The target is a bacterial formyl transferase N-terminal domain-containing protein.

Target sequence: MRIAIITQEDPFYLPPALNTLCQTQKDNIVALIVTPSFNEKITSTAKRLYHFYGAFDFSRLLAYYAWAKALNHLNYWRPLTRPYSASEIAHRYDIDLYQPSKINAANFVDTLKHKIRPDLLVSVAASQILKKSVLEVPPLGCINLHSAPLPRYQGMMPNFWTMVNNEPEATVTIHYMVEKLDAGDIILQKSVPINPSDSLHDLMVRSKIIGAKALLEAIDKIEAGTVDAKPQDSTQATYFSFPTRKDAHRLRFQGRRLL

Starting nanobody, numbered sequentially rather than by an antibody scheme: EVQLVESGGGLVQPGGSLRLSCTTSTSLSSLYIMGWYRQAPGKQRELVASILDSGFTNYADSMKGRFTISRDNARNTVFLEMNNLTTEDTAVYYCNANSGKRGKNRDEYWGQGTQVTVSS

Predicted structure:
């Protein structure tokens, strides 16, 4: 099976999940496609994150980011720690790296059709919507990891919304991708514990690791022909956008930390 | 080299049905993935349906419920049953095959295509 992974750069949550996928599936993963982490200017992203995290936690986030970048640099010399970038993962596993600015652009779609030639696309926090021209390239389809009990919690930051809405546990869902965001048929779902002392960060780390293992199970089912994907009940669908400062305050009022 | 020969295309009225056949020059057990693609005039080639050697099937979203892909290993043939056809299904339909289950080295094969015309 030829697998291409679509993801973004992130030092905190995605590299451990990508590492879990590659450890098992390295012989089948032929491409790592890294889309831009922010579809807006860095200053606009920094402002939005500052408003969401607040001054103290944003400062801590910057310190964590600086530390992760230092470890990422050191890992290219001596891979002494876990990976901290998708680019580092591509290097460790000798996987071809692609960095299209726009995944739906005709020149990249041609690369996908004629050079990469994936049987299956696996999306892990892709930062861009995949249009029909991309979705229909792999003959086995496209699957996505979403950290929510779909059809509920479609959209952005599902672990945040799950936590602030006091769900008894989080969920990871592996589903087929369609042009309508988070709406494709469900392959499988796994429970993710929410511990009393968890921050949002702790839950996001746990969800991505469990999600990577769920992706491996879904890939095995697809290869074996044992997938029994179920359509989502659209009458139960809920949607959430990126949380505001007000939403972050709600979570803190409940006694939870963001970091 | 693997040869793929499509048949069963033709002219059909809207709401009608057709069954396309793709016969391979080699055993289907040597082919990992087979599929049907189509190309309408002025459009890019698009996936219609695919089938693994394990029997797993996948369909483009617009084809679900109308089209069925199947395989007959004894006859080295892959079928596409198309029901409830519309004028938008008018295209050249191509059979596709990919050898090799693993790795970065795999051969891809295409048929010559068969014309399907849905006329009102």
């Amino acid at each position: 099976m030829r697998i291409a992974i679509i993801t973004q750069e992130d030092p905190f949550y995605l590299p451990p999940a990508l590492n879990t996928l590659c450890q098992t599936q390295k012989d089948n993963i032929v491409a790592l496609i890294v889309t831009p982490s922010f579809n807006e200017k860095i200053t606009s992203t920094a402002k939005r994150l500052y408003h969401f995290y607040g001054a103290f936690d944003f400062s801590r986030l910057l310190a964590y980011y600086a530390w992760a970048k230092a470890l990422n640099h050191l890992n290219y010399w001596r891979p002494l720690t876990r990976p901290y970038s998708a680019s580092e993962i591509a290097h460790r596993y000798d996987i071809d790296l692609y960095q299209p600015s726009k995944i739906n652009a005709a020149n990249f779609v041609d690369t996908l059709k004629h050079k990469i030639r994936p049987d299956l696309l696996v999306s892990v926090a892709a930062s861009q919507i995949l249009k029909k021209s991309v979705l229909e390239v792999p003959p086995l389809g496209c699957i996505n990891l979403h950290s929510a009990p779909l059809p509920r919690y479609q959209g952005m930051m599902p672990n945040f919304w799950t936590m602030v809405n006091n769900e008894p546990e989080a969920t990871v869902t592996i589903h087929y991708m369609v042009e309508k965001l988070d709406a494709g048929d469900i392959i499988l779902q796994k429970s993710v514990p929410i511990n009393p002392s968890d921050s949002l960060h702790d839950l996001m780390v746990r969800s991505k690791i469990i999600g990577a293992k769920a992706l491996l199970e879904a890939i095995d089912k697809i290869e074996a022909g044992t997938v029994d994907a179920k359509p989502q009940d659209s009458t139960q669908a809920t949607y959430f956008s990126f949380p505001t400062r007000k939403d972050a305050h709600r979570l803190r009022f409940q006694g939870r930390r963001l970091l | 080299e693997v040869q793929l020969v499509e048949s069963g295309g033709g002219l059909v009225q809207p709401g009608g049905s057709l069954r396309l056949s793709c016969t391979t020059s080699t055993s289907l057990s040597s082919l990992y993935i087979m599929g049907w693609y189509r190309q309408a005039p002025g459009k890019q080639r698009e996936l219609v349906a695919s089938i693994l050697d394990s029997g797993f099937t996948n369909y483009a979203d617009s084809m679900k419920g109308r089209f069925t892909i199947s395989r007959d290993n004894a006859r080295n043939t892959v079928f596409l049953e198309m029901n409830n056809l519309t004028t938008e299904d008018t295209a050249v339909y191509y059979c596709n095959a990919n050898s090799g289950k693993r790795g970065k080295n795999r051969d891809e094969y295409w048929g010559q295509g068969t014309q399907v015309t849905v006329s009102s």

Every structure here, and every gain, loss or lack of change, is computed rather than measured.

## Glycine at position 32

What happens when Y32G removes an aromatic side chain from the binder's CDR1? The modelled interface deteriorates sharply. In the starting design, Tyr32 rests against the target's Met1, whereas the glycine variant finds no reliable placement. Glycine both gives up that packing surface and loosens the backbone, and either could contribute. The starting design remains the incumbent, the best so far and the basis for the next step.

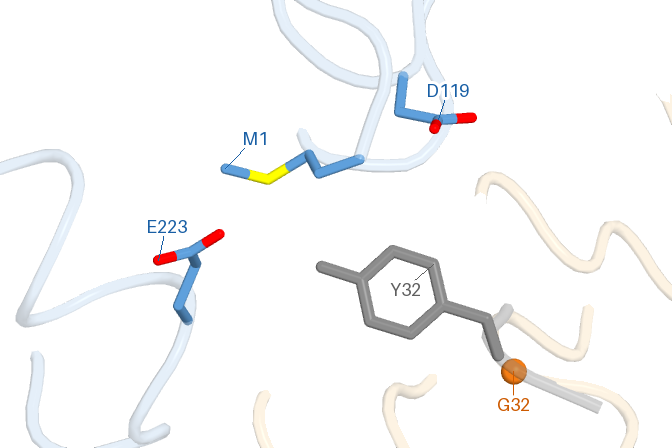
Y32G near target Met1, Asp119 and Glu223, with the old side chain in gray, the new residue in orange and target residues in blue. Here and below, any dashes link polar atoms that lie close in one sampled model; the discussion ignores those that don't recur across predictions.

## Isoleucine at 32, arginine at 50

Does Y32I fare differently, paired with S50R in CDR2? The pair scores far below the incumbent and is dropped. Besides Tyr32's contact with target Met1, it puts at risk Ser50, which lies against the target's Pro139 and hydrogen bonds to its backbone. The variant has no dependable pose, and we cannot divide the blame between its replacements.

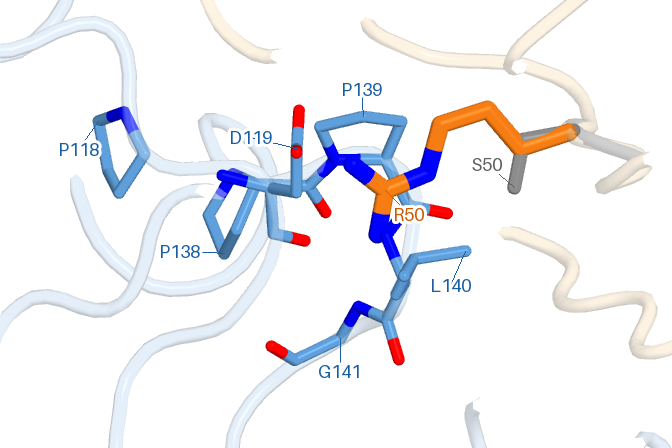
S50R laid onto the earlier design's pose, near target Asp119, Pro139 and Leu140.

## Histidine at 54, methionine at 56

How does CDR2 respond to S54H together with F56M? The result is a large deterioration, so the incumbent stays. The binder's Ser54 hydrogen bonds to the backbone of Glu223 and touches Ala224, both in a target helix, while Phe56 sits against target Leu140, Ile222, Gly225 and Val227. With both replaced, the binder's placement becomes uncertain. Histidine may crowd the helix, or flexible methionine may substitute poorly for a ring.

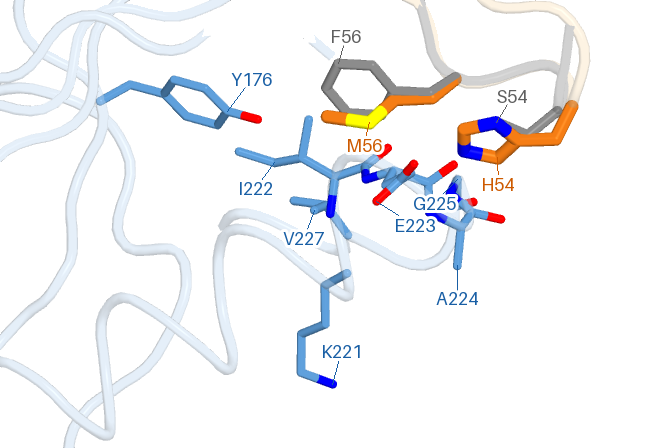
S54H and F56M laid onto the earlier design's pose, beside target Ile222, Glu223, Ala224 and Val227.

## Valine at position 56

And if F56V is made alone, keeping the position hydrophobic? It too falls far below the incumbent. Phenylalanine spans a largely nonpolar target patch, from Leu140 to Ile222 and Val227, but valine yields no convincing complex. Hydrophobic character alone seems insufficient: a short, branched side chain probably cannot cover the same surface.

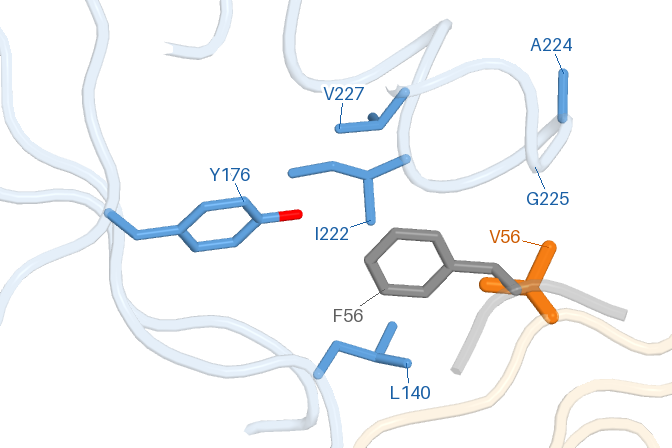
F56V among target Leu140, Tyr176, Ile222 and Val227.

## Glycine at position 58

What does N58G do, further along CDR2? The modelled interface deteriorates greatly, and the replacement is discarded. The binder's Asn58 hydrogen bonds to the backbone of target Pro139 and leans on Pro139 and Leu140. Glycine has no side chain for either job, which plausibly explains why no settled pose emerges.

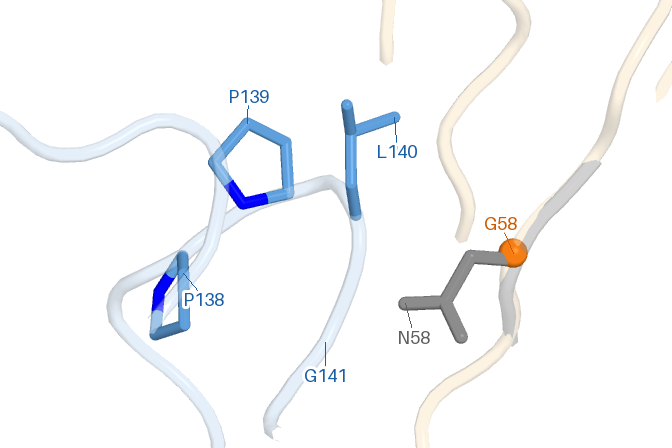
N58G laid onto the earlier design's pose, beside target Pro138 through Gly141.

## Histidine at position 58

Suppose the replacement is N58H instead: which way does it go? The modelled interface improves, and this design becomes the incumbent. His58 keeps the packing against target Pro139 and Leu140, extends it to Gly141, and hydrogen bonds to the backbone of Gly141 instead of Pro139. Elsewhere, the binder's Tyr32 gains a hydrogen bond to target Glu223. A flat, polar ring may suit this loop because it adds surface while remaining compatible with exposed backbone groups.

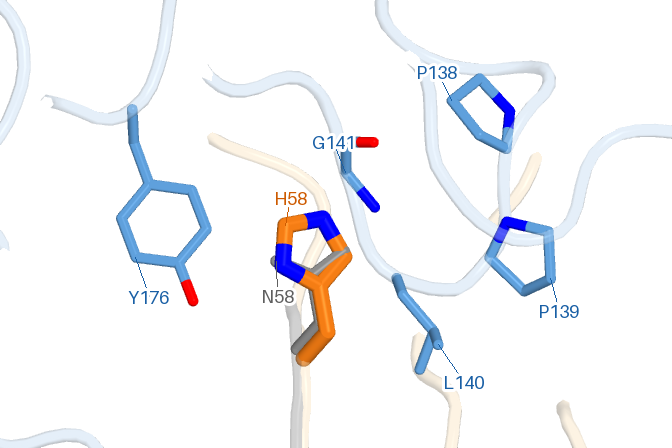
N58H with target Pro139, Leu140, Gly141 and Tyr176.

## Methionine at position 50

With His58 in place, what comes of S50M in CDR2? The variant scores far below the incumbent, so serine stays. Ser50 fits against target Pro139 and bonds to its backbone, while the methionine version cannot be placed with confidence. Methionine is longer and lacks a hydroxyl, so crowding and a lost hydrogen bond are both reasonable suspects.

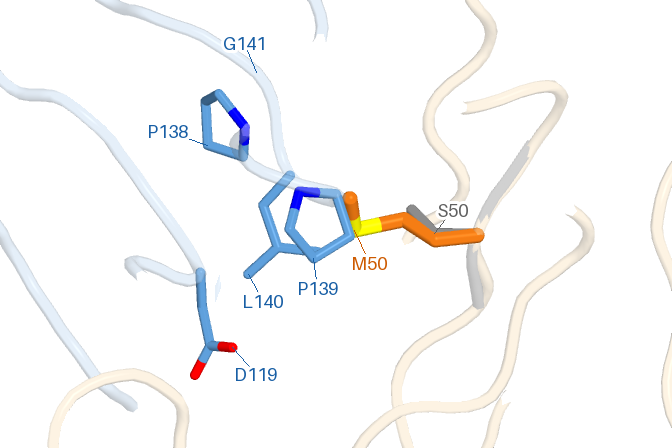
S50M laid onto the earlier design's pose, near target Asp119, Pro139 and Leu140.

## Lysine at position 102

Does R102K, which trades one positive side chain for another in CDR3, make a difference? It does: the design scores above the incumbent and takes its place. Arg102 forms a salt bridge with target Asp27, whereas Lys102 only grazes Met1, Asp27 and Asn28. Meanwhile, the binder's Leu52 gains packing against target Ile222, and Ser54 gains a hydrogen bond to the backbone of Gly225. The local contacts do not explain the improvement, though releasing the salt bridge may let CDR2 settle more closely.

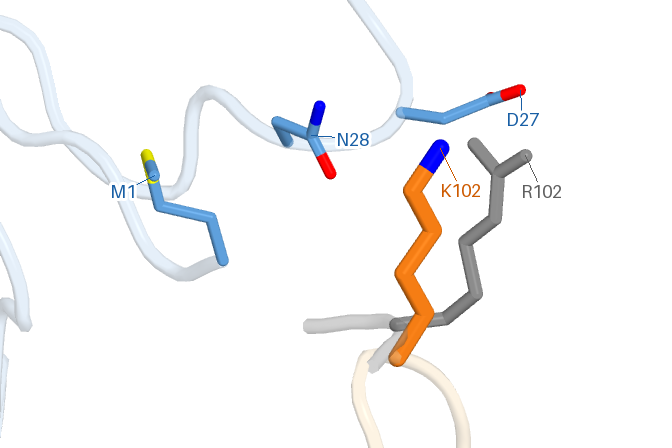
R102K near target Met1, Asp27 and Asn28.

## Threonine at position 32

Back in CDR1, how does Y32T fare, with a hydroxyl on a smaller side chain? The modelled interface deteriorates markedly, and tyrosine is retained. In the incumbent, Tyr32 touches target Met1 and Glu223 and hydrogen bonds to the latter. Thr32 makes no lasting contact, and the bond from the binder's Ser54 to target Gly225 disappears too. Together with the glycine result, this suggests that the position needs the reach and surface of the ring.

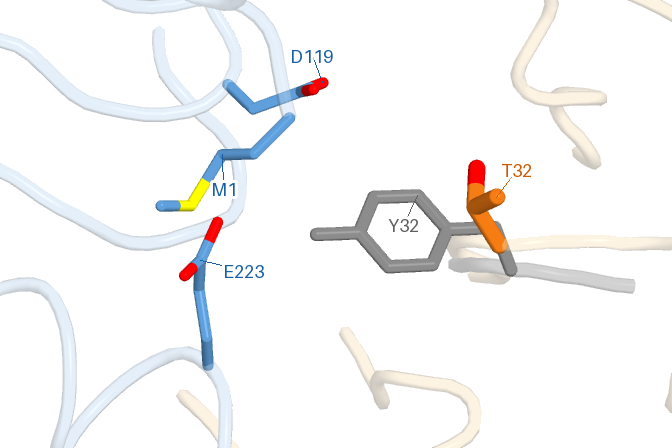
Y32T near target Met1, Asp119 and Glu223.

## Proline at position 101

What follows when K101P stiffens CDR3? The design lands far below the incumbent and is set aside. The binder's Lys101 makes a backbone-to-backbone hydrogen bond with target Met1 and a salt bridge with Glu223; with proline, no trustworthy pose is found. Proline removes the charge, lacks a backbone NH and restricts the loop's shape, and any of these could be responsible.

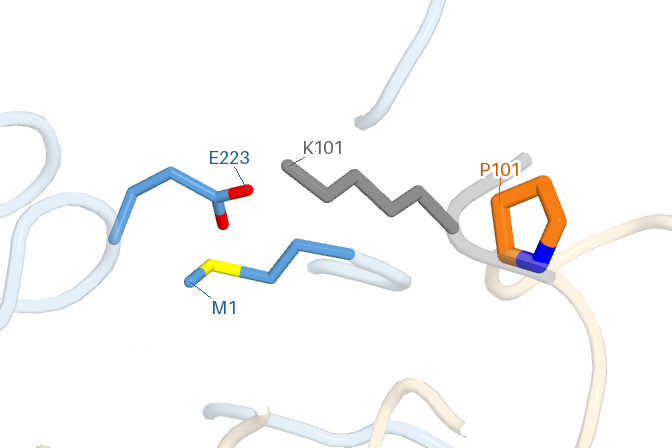
K101P laid onto the earlier design's pose, with target Met1 and Glu223.

## Aspartate at 50, leucine at 56

Where do S50D and F56L, both in CDR2, leave the design? Far below the incumbent, so neither is kept. Ser50's hold on target Pro139 and Phe56's packing around target Leu140 and Ile222 give way to an uncertain placement. Aspartate brings a charge and ordinarily cannot donate a side-chain hydrogen bond, while leucine covers less surface than phenylalanine. This step cannot tell us which matters more.

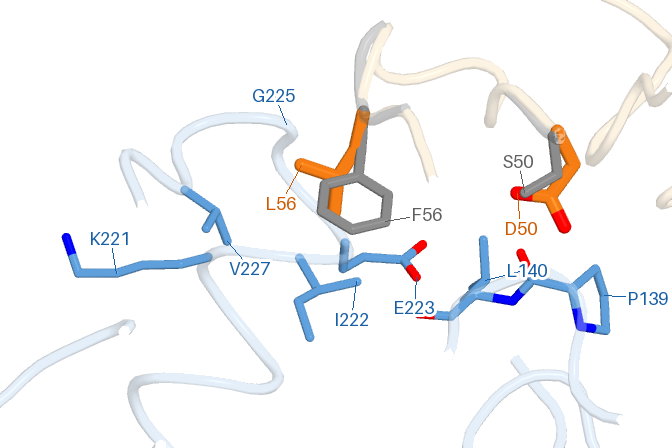
S50D and F56L laid onto the earlier design's pose, with target Pro139, Leu140, Ile222 and Val227.

## Arginine at position 53

What would you expect from D53R, a charge reversal in CDR2? The modelled interface deteriorates, though less severely than in the previous step, and aspartate stays. Neither side chain has a persistent contact with the target. Yet the binder's Ile33 loses its packing against target Asp119, and Ser54 loses its bond to target Gly225. The effect appears indirect, perhaps through the shape of CDR2.

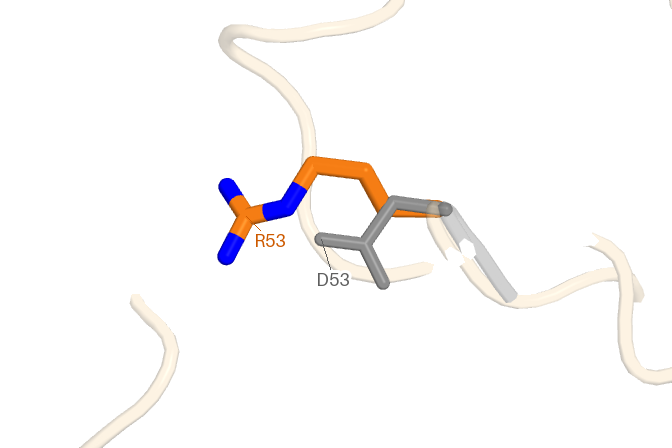
D53R, with no target residue close enough to be drawn.

## Phenylalanine at position 106

How does R106F, exchanging a charge for an aromatic ring in CDR3, turn out? It scores far below the incumbent and goes no further. The binder's Arg106 lies against target Arg2 and forms a salt bridge with Asp119, whereas the variant has no well-defined pose. Phenylalanine could in principle pack against an arginine, but it cannot pair with a carboxylate, so the lost salt bridge is a likely cause.

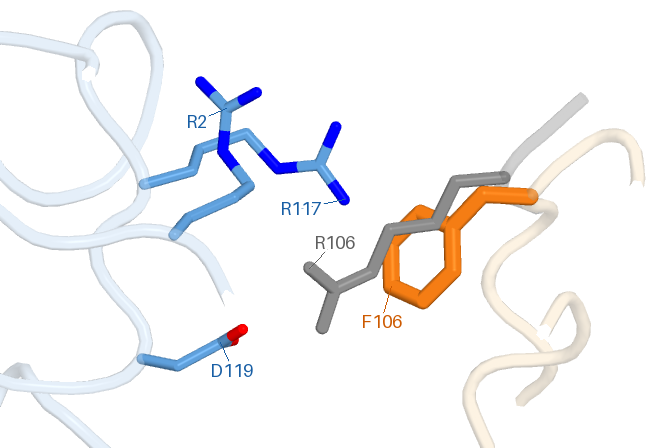
R106F laid onto the earlier design's pose, near target Arg2, Arg117 and Asp119.

## Phenylalanine at position 50

And what of an aromatic ring in CDR2, through S50F? Again the modelled interface deteriorates steeply, leaving the incumbent in place. Where Ser50 packs and hydrogen bonds at target Pro139, phenylalanine gives no credible arrangement of the two proteins. This echoes methionine and supports the inference that the space beside Pro139 suits a small hydrogen-bonding residue.

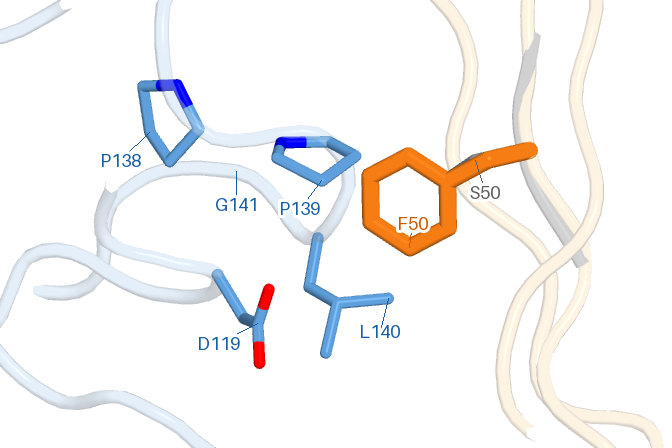
S50F laid onto the earlier design's pose, beside target Asp119 and Pro138 through Gly141.

## Isoleucine at position 58

Does H58I, which makes this CDR2 side chain purely hydrophobic, help or hurt? It hurts greatly, scoring far below the incumbent. His58 lies along target Pro139, Leu140 and Gly141, but the isoleucine variant cannot be positioned reliably and is dropped. Although those target residues are nonpolar, their backbone is polar, and a branched hydrocarbon may match it poorly in both shape and chemistry.

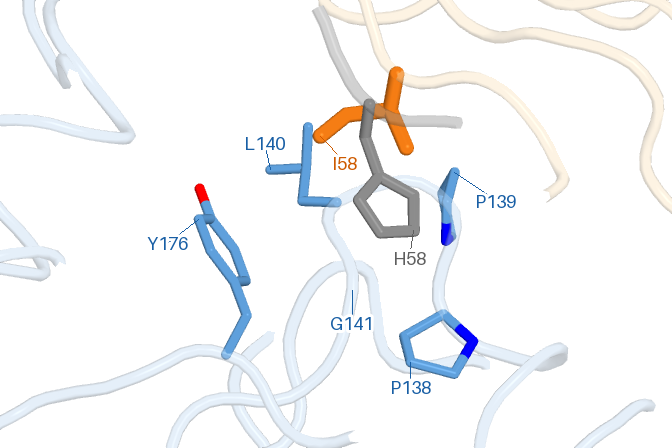
H58I with target Pro139, Leu140, Gly141 and Tyr176.

## Arginine at position 58

How does a long, charged side chain compare, in H58R? The design scores below the incumbent, by a smaller margin than with isoleucine, and histidine stays. Arg58 keeps contact with target Leu140 and Gly141 and reaches Tyr176, but leaves Pro139. The binder also loses Leu52's packing against target Ile222 and Lys64's salt bridge with target Asp185, and its Asp61 approaches the like-charged target Glu136. A new salt bridge from Lys102 to target Asp27 does not make up the difference. Arginine's length may shift the whole binder.

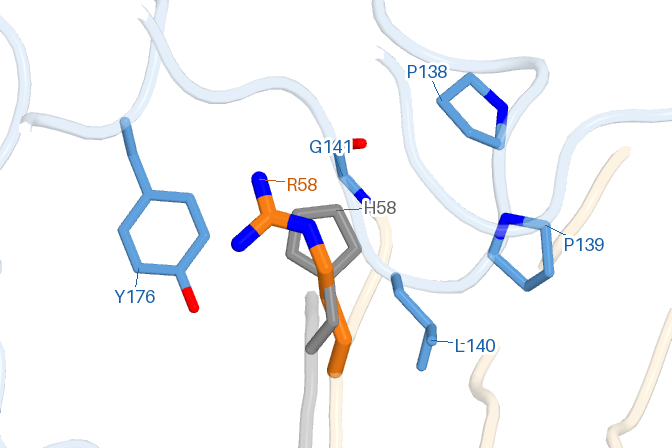
H58R beside target Pro138 through Gly141 and Tyr176.

## Serine at 102, alanine at 103

What happens when K102S and G103A change neighbouring CDR3 residues together? The modelled interface improves, and both replacements enter the incumbent. Lys102 only brushes target Met1, Asp27 and Asn28, and Ser102 has no stable contact. Gly103 has none either, but Ala103 nestles against target Arg2 and Asn28 and hydrogen bonds to Arg2 through its own backbone. The new contacts belong to alanine, yet serine may help the loop adopt that shape, so the credit goes to the pair.

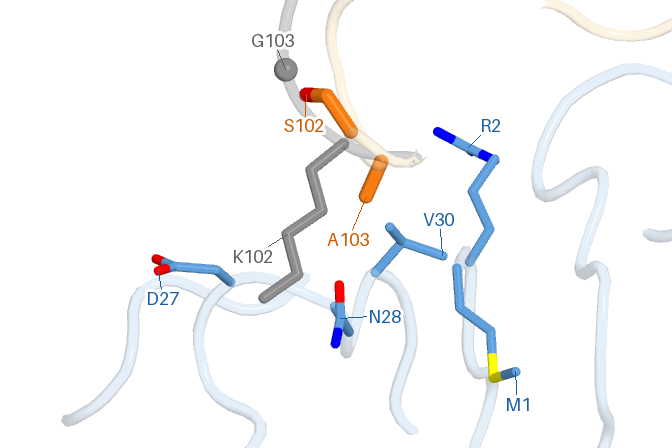
K102S and G103A, with the old binder laid onto the new pose, near target Met1, Arg2, Asp27 and Asn28.

## What the target asks of a binder

The best design overall carries N58H, R102S (by way of lysine) and G103A. It scores far above the starting nanobody, and its interface is predicted with confidence.

Final sequence: EVQLVESGGGLVQPGGSLRLSCTTSTSLSSLYIMGWYRQAPGKQRELVASILDSGFTHYADSMKGRFTISRDNARNTVFLEMNNLTTEDTAVYYCNANSGKSAKNRDEYWGQGTQVTVSS

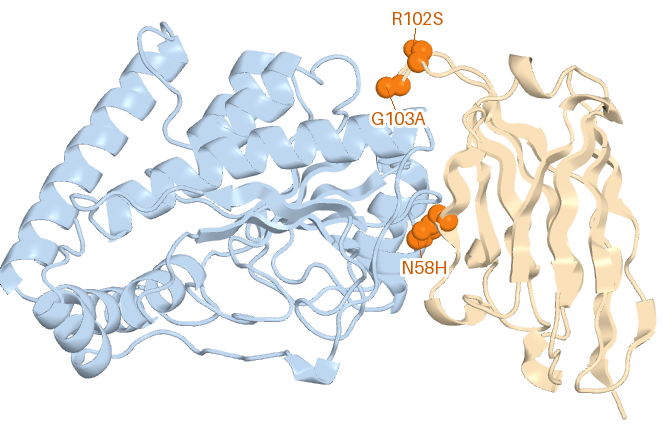
The whole final complex, with the target in pale blue, the binder in pale orange and side chains that differ from the start as orange spheres.

So what do the predictions favor? Along the target's loop from Pro139 to Gly141, they favor a small hydrogen-bonding serine at binder position 50 and a flat, polar histidine at 58. Over the hydrophobic patch of target Leu140, Tyr176, Ile222 and Val227, they favor the broad ring of Phe56. The binder's Ile33, Leu47 and Leu52 add nonpolar packing nearby, and Ser54 bonds to the target backbone at Glu223 and Gly225, although no step tests these residues individually.

Around the start of the target chain, the models prefer Tyr32, which reaches both Met1 and Glu223, and a positive Arg106, which lies against Arg2 and pairs with Asp119. They also prefer a CDR3 whose backbone bonds to target Met1 and Arg2, with Lys101 followed by the small pair Ser102 and Ala103. A salt bridge from position 102 appears dispensable.

The predictions argue against shrinking the rings at binder positions 32 and 56, adding bulk at 50, putting glycine, isoleucine or arginine at 58, introducing proline at 101, or trading the charge at 106 for a ring. They also disfavor reversing the charge at 53, even though that residue has no steady contact with the target.